A tryptophan, with its broad aromatic ring, sits on a β-strand of the target, bS6, a protein of the bacterial small ribosomal subunit. The binder is a nanobody whose CDR loops meet this strand and its neighbors.

Target sequence: MRTYETIFIVHPDVAGEAYTAAVDKFKGILTDQGAEILKADEWGTRKLAYPVKKQTRGSYVLVAYEAGPKVVAELERRMRIDDAIIKFQTVYLENGLQIEAAPVAEAPAPAAEDADATSDEAAE

Starting nanobody: QVQLVESGGGLVQAGGSLRLSCAASERTLSLNTMGWFRQAPGKEREFVAAIIVSFELPDYADSVKGRFTISRDNNKNTISLQMNSLKPEDTAVYYCAARKGFLERYSASEFDHWGQGTQVTVSS

Predicted structure:
Amino acid sequence: MRTYETIFIVHPDVAGEAYTAAVDKFKGILTDQGAEILKADEWGTRKLAYPVKKQTRGSYVLVAYEAGPKVVAELERRMRIDDAIIKFQTVYLENGLQIEAAPVAEAPAPAAEDADATSDEAAE
Amino acid sequence: QVQLVESGGGLVQAGGSLRLSCAASERTLSLNTMGWFRQAPGKEREFVAAIIVSFELPDYADSVKGRFTISRDNNKNTISLQMNSLKPEDTAVYYCAARKGFLERYSASEFDHWGQGTQVTVSS
């Protein structure tokens, strides 16, 4: 129904088959509840800006999916209690997963036509 | 509607420092990826630095690593770019950019919101 992205960090000690199992676990939580996974990107291990749960490194995973709000709540509940996940965040994408080809332009600012003089003042 | 407002640009001699700031004009929206691009006359807009705000995960163009630092301040909708050891080739209009979702690779086409830009001029 709605499009979400969840990014989560897997504990650095969770590696190899355990890492794969952790990622598959959360993808399965989504699909078992009827979500449609649009993409799943593994960003790899990165140094953290500061320690998170006493870790200075972690493996980032991004999942984009379509689901109802109850699916998101359950996914986050499961991540919150799982020791393999050191941090996560979900964002709602009201315009869906959009990757437009950028116009070859110096500034992708709104077009001047959208800045019509009279209507903008009334929309306040 | 989110508008990004840059400040802190100006004229500085080579070797000097400037600090740019970018704030959202509307403070009710959460922007999870924010960053800076720059464009010199006759050149394409190029990536400078970005941060995934909630994770404080920064990334930098190779040309600015070690000299520039991107950070968020305690206000969730404000980021800063500390620019040290400035060189004449850093002269450009600097644009703040933002999106709600998360990114691993930073191209201008992936950002939904843009500021009007602030001029940075580094004299030799």

Every structure and every gain or loss in binding here comes from a model's prediction, not from measurement. Numbering is sequential along each chain rather than by an antibody scheme. Each step changes the nanobody and is compared with the parent sequence, the best design up to that point.

## Step 1: N32W+F102Y+L103I

In CDR1, N32 hydrogen-bonds to target Q89. In CDR3, F102 makes a backbone hydrogen bond to target E5 and lies against I7, W43, L62, Q89 and V91, while L103 grazes W43. What does N32W+F102Y+L103I do?

Prediction: The combination is computed to be highly unfavorable. No reliable pose emerges, and no single change can be blamed.

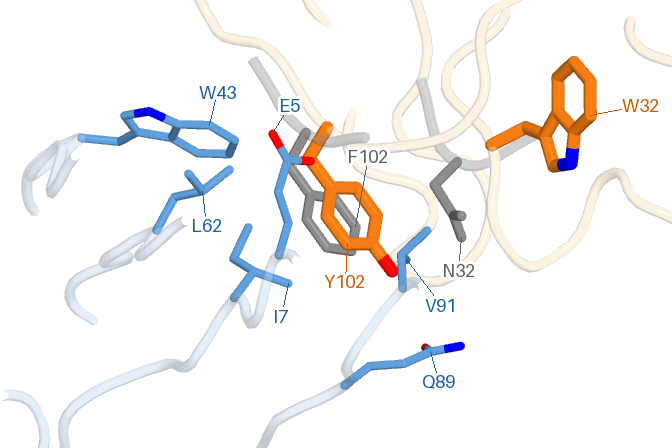
F102Y and N32W near target I7, W43 and Q89, with old side chains gray, new ones orange and target residues blue. Only one of the repeated predictions is pictured each time, with dashes for its possible hydrogen bonds; the text goes by what most predictions agree on, which may be fewer bonds.

## Step 2: F102V

F102 covers the largely hydrophobic patch around target I7, L62 and V91. Can the smaller valine take its place?

Prediction: A much weaker binder is expected, with uncertain placement. In this parent sequence, the ring may supply packing that nothing else replaces.

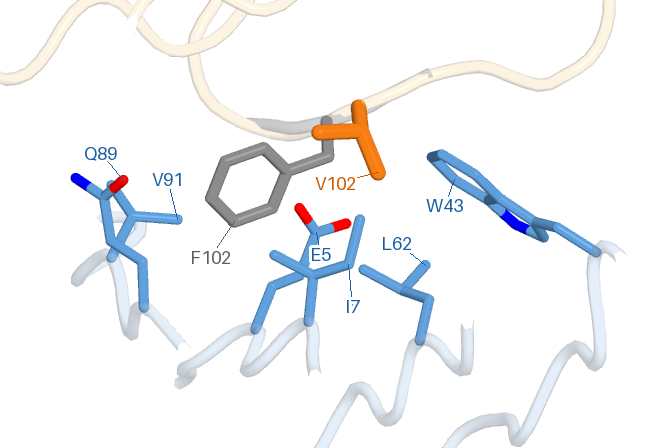
F102V, overlaid on the parent pose, near target I7, L62 and V91.

## Step 3: I52Y

I52, in CDR2, rests on target W43. How does tyrosine fare there?

Prediction: I52Y is computed to be strongly unfavorable and yields no dependable pose. The rigid ring may be too large for this space.

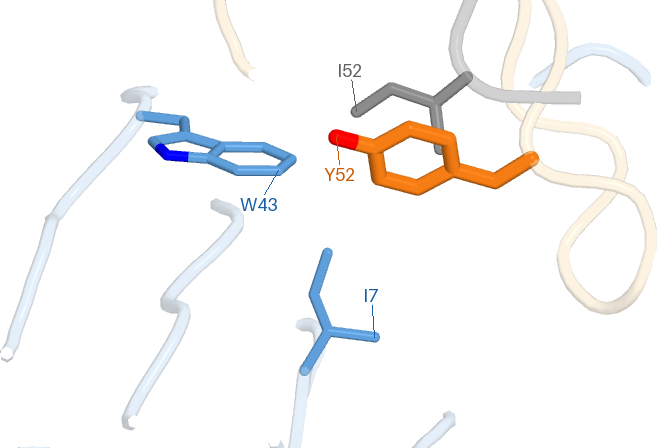
I52Y beside target I7 and W43.

## Step 4: N32K

The amide of N32 hydrogen-bonds to target Q89. What happens with a long, positive lysine?

Prediction: The variant is expected to be a weaker binder. K32 contacts V91 instead, and the shifted nanobody loses CDR2 contacts with K87, F88 and Y50, although L57 gains W43 and R46. The short amide may help position the loops.

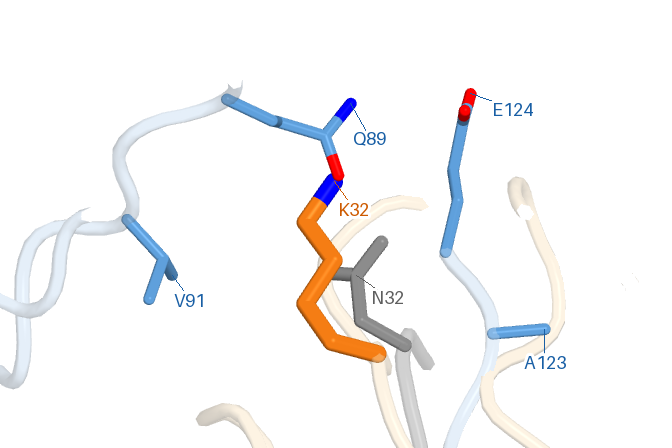
N32K near target Q89 and V91, with the parent overlaid on the new pose.

## Step 5: K100W

K100, in CDR3, forms a salt bridge with target E94. Is tryptophan a good trade?

Prediction: K100W is computed to be unfavorable, and its pose is uncertain. A neutral ring cannot keep the charge pairing, which may explain the loss.

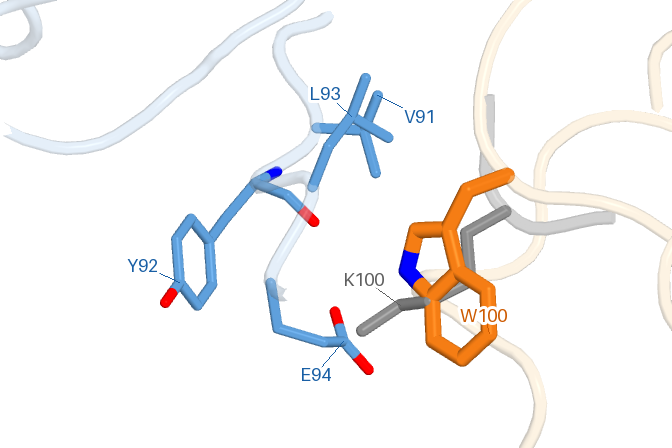
K100W, overlaid on the parent pose, near target V91 and E94.

## Step 6: G101F

G101, in CDR3, only brushes target E5, V91 and L93. What does adding a phenyl ring do?

Prediction: The change is computed to be very unfavorable, leaving no trustworthy pose. The loop may need glycine's small size or backbone freedom.

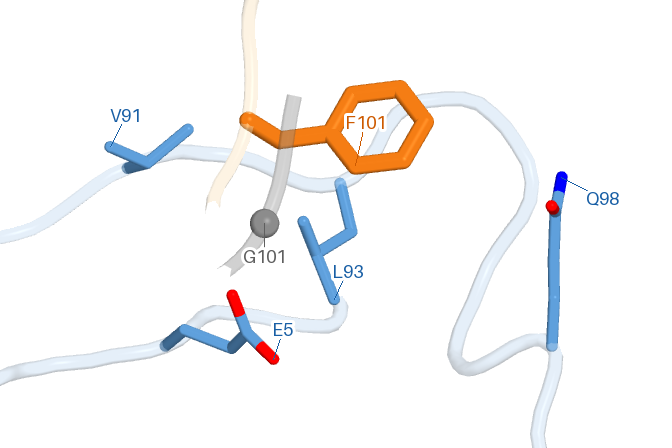
G101F near target E5, V91 and L93.

## Step 7: F55N

F55, in CDR2, nestles among target I7, I9, Y60, K87, F88 and Q89. Can asparagine substitute?

Prediction: F55N is expected to be a far weaker binder, and the model cannot place it with confidence. A small polar group probably leaves this mostly nonpolar surface poorly covered.

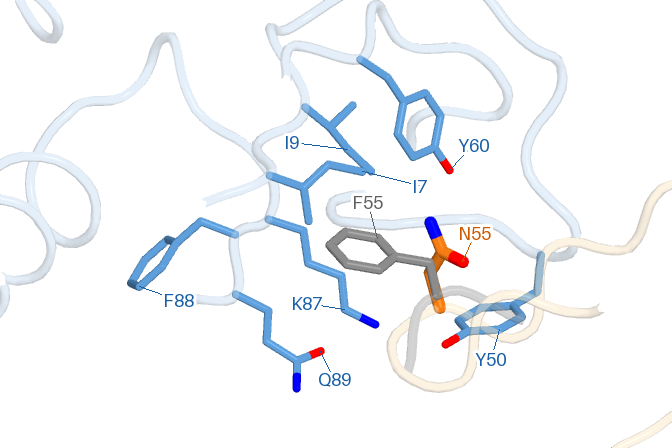
F55N, overlaid on the parent pose, near target I7, I9 and Y60.

## Step 8: L103D

L103 makes only glancing contact with target W43. What follows from a negative charge here?

Prediction: L103D is computed to be favorable and joins the parent sequence. In a shifted pose, D103 forms a salt bridge with K39, makes a backbone hydrogen bond to E5 and touches L62. These gains plausibly outweigh repulsion from nearby E5 and D41. Nanobody L57 also reaches W43, while F102 leaves it.

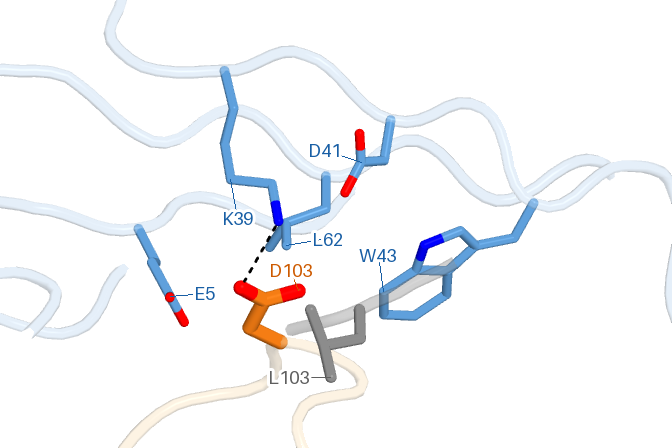
L103D near target E5, K39 and D41.

## Step 9: I52L+S54L+E104R

I52 and E104 both lean on target W43, and E104 pairs with R46. S54, in CDR2, hydrogen-bonds to Q89 and has backbone hydrogen bonds with Y50 and K87. How does I52L+S54L+E104R compare?

Prediction: A stronger binder is expected, and all three changes carry forward. L52 and R104 stay on W43, L54 keeps only the Y50 bond, and F102 gains packing on E5. With R104 now facing a like charge in R46, the contacts do not explain the gain, and no change can be credited alone.

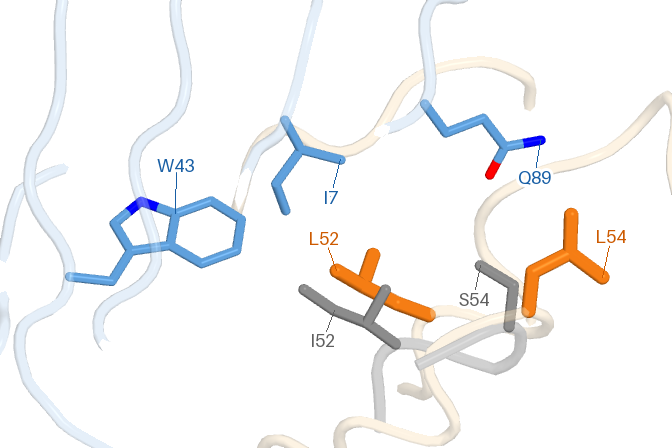
S54L and I52L near target I7, W43 and Q89.

## Step 10: F55L+G101E+S107G

F55 lies against target I7, I9, Y60, K87 and Q89, G101 skims E5, V91 and L93, and S107 in CDR3 has no stable contact. What does F55L+G101E+S107G do?

Prediction: The set is computed to be highly unfavorable. The pose moves, L55 loses I9 and Q89 while gaining a backbone hydrogen bond to Y60, and E101 sits by the acidic E5. Reduced packing or repulsion could contribute, but the effects cannot be separated.

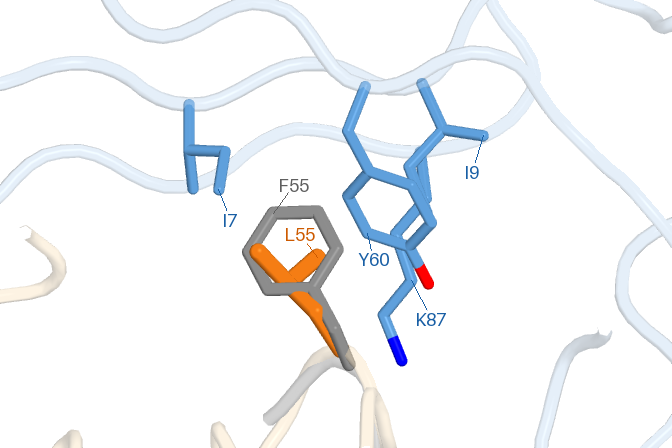
F55L near target I7, I9, Y60 and K87, with the parent overlaid on the new pose.

## Step 11: L57K

L57, in CDR2, contacts target W43, R46 and Y60. Does lysine suit this spot?

Prediction: L57K is expected to be a much weaker binder, with no convincing pose. It likely trades nonpolar packing for repulsion from R46.

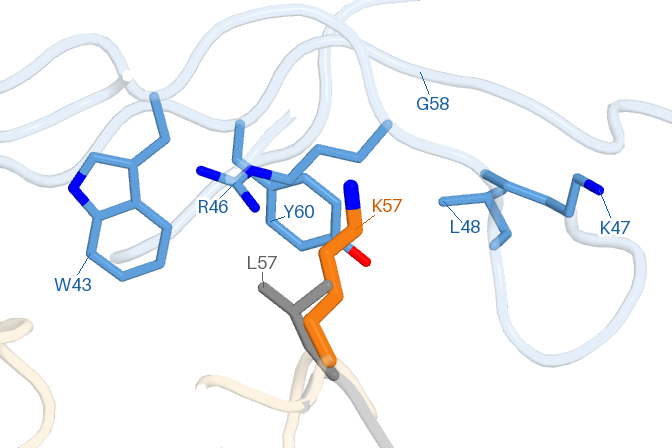
L57K, overlaid on the parent pose, near target W43, R46 and Y60.

## Step 12: L52Y

L52 sits against target W43. How does tyrosine fare in the present parent sequence?

Prediction: Again it is computed to be strongly unfavorable, without a reliable pose. Two failures in different backgrounds suggest limited room beside W43.

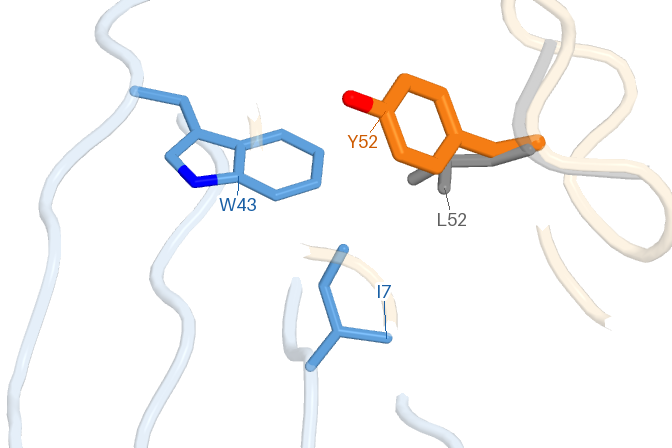
L52Y beside target I7 and W43.

## Step 13: L57W

L57 spans target W43, R46 and Y60. What about a larger, aromatic side chain?

Prediction: L57W is expected to be a weaker binder. W57 touches the same residues, but the nanobody shifts. Its bulk may disturb the fit, though the contacts, some of them new, give no clear cause.

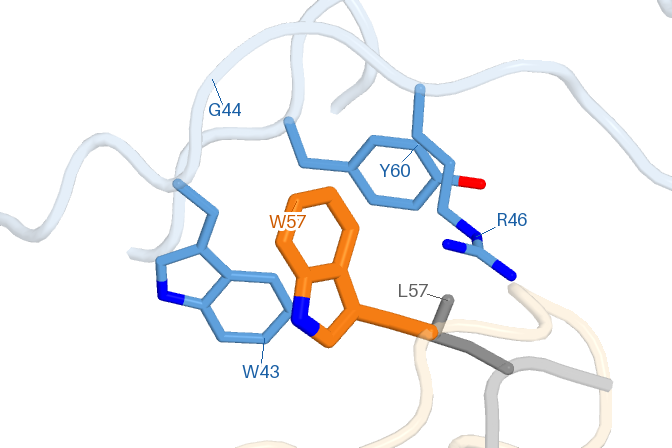
L57W near target W43, R46 and Y60.

## Step 14: F102V

F102 now lies against target E5, I7, L62, Q89 and V91, with its backbone hydrogen-bonded to E5. What does valine do in this setting?

Prediction: F102V is computed to be highly favorable and is carried forward. V102 keeps the backbone bond and packs against E5, I7 and V91. As the pose adjusts, N32 regains its hydrogen bond to Q89, and L54 settles against K87 and Q89. This reverses step 2, so the intervening changes probably allow a seating that the ring obstructs.

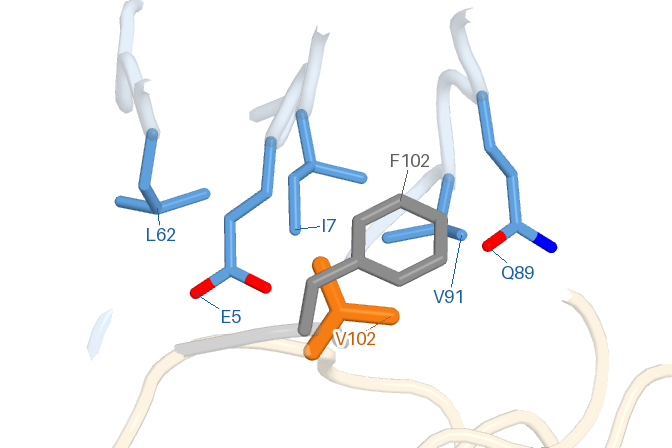
F102V near target E5, I7 and V91, with the parent overlaid on the new pose.

## Step 15: S109L

S109, in CDR3, hydrogen-bonds to target E100. What happens when leucine replaces it?

Prediction: The change is computed to be about neutral and is not kept. In a shifted pose, L109 merely brushes Q98 and A111, suggesting that the lost bond matters little.

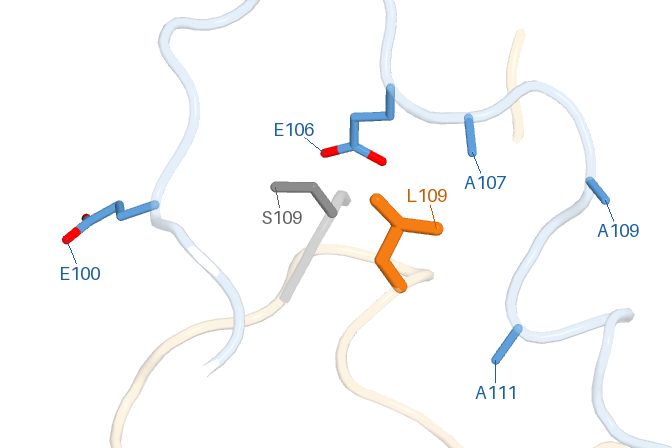
S109L near target E100 and A111.

## Step 16: N32P

N32 hydrogen-bonds to target Q89 and touches V91. Can proline stand in?

Prediction: A weaker binder is expected. P32 keeps V91 but loses Q89, the pose moves, and nanobody R105 loses its hydrogen bond to the Q98 backbone. As with lysine, the missing amide is a plausible cause.

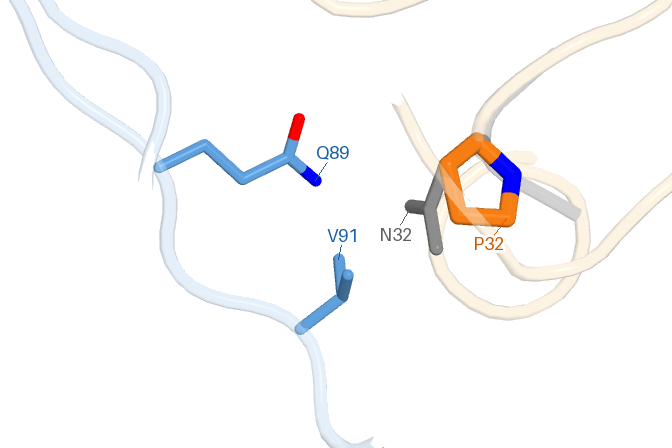
N32P near target Q89 and V91, with the parent overlaid on the new pose.

## Step 17: L52I+D103Q+R104K

L52 and R104 rest on target W43, while D103 pairs with K39 and contacts E5 and L62. How does L52I+D103Q+R104K fare?

Prediction: Together they are computed to be very unfavorable. I52 and K104 stay on W43, and Q103 hydrogen-bonds to E5, but the K39 salt bridge is gone. The shifted pose also separates L54 from K87 and V102 from V91. Losing the bridge may matter, though no change is isolated here.

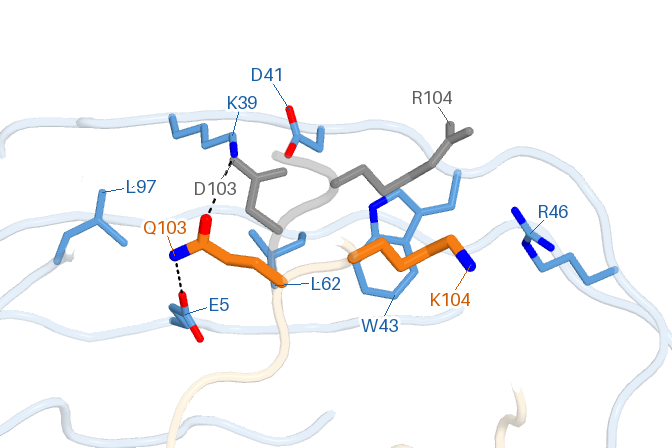
D103Q and R104K near target E5, K39, W43 and R46.

## What the target asks of a binder

The best design comes from step 14 and carries I52L+S54L+F102V+L103D+E104R. It is expected to be a far stronger binder than the starting nanobody, and its interface is modelled with confidence.

Final nanobody: QVQLVESGGGLVQAGGSLRLSCAASERTLSLNTMGWFRQAPGKEREFVAAILVLFELPDYADSVKGRFTISRDNNKNTISLQMNSLKPEDTAVYYCAARKGVDRRYSASEFDHWGQGTQVTVSS

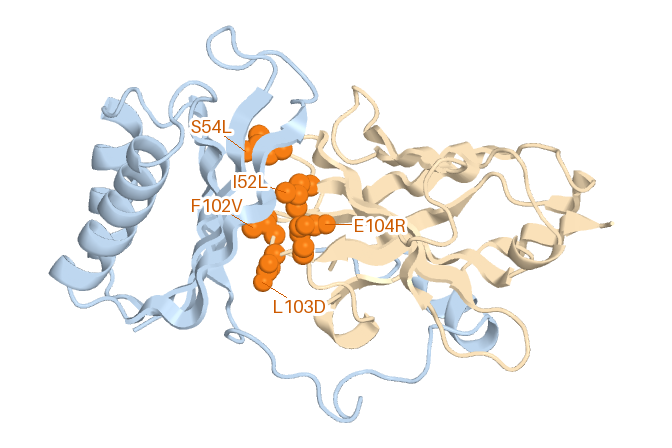
The final complex, with the target pale blue, the nanobody pale orange and side chains that differ from the start as orange spheres.

The predictions favor a nonpolar center with well-placed polar partners around it. Nanobody F55 supplies an aromatic ring for target I7, I9 and Y60, while medium-sized aliphatic side chains at 52 and 57 cover W43. Valine at 102 suits target I7 and V91, but only in the later background containing L52, L54, D103 and R104. Around this center, the model prefers aspartate at 103 for target K39, lysine at 100 for E94 and asparagine at 32 for Q89.

The predictions argue against bulky rings at nanobody positions 52, 57, 100 and 101, a small polar residue at 55, and lysine at 57 beside target R46. Position 109 appears tolerant, and position 102 shows that a side chain's worth can depend on the rest of the binder.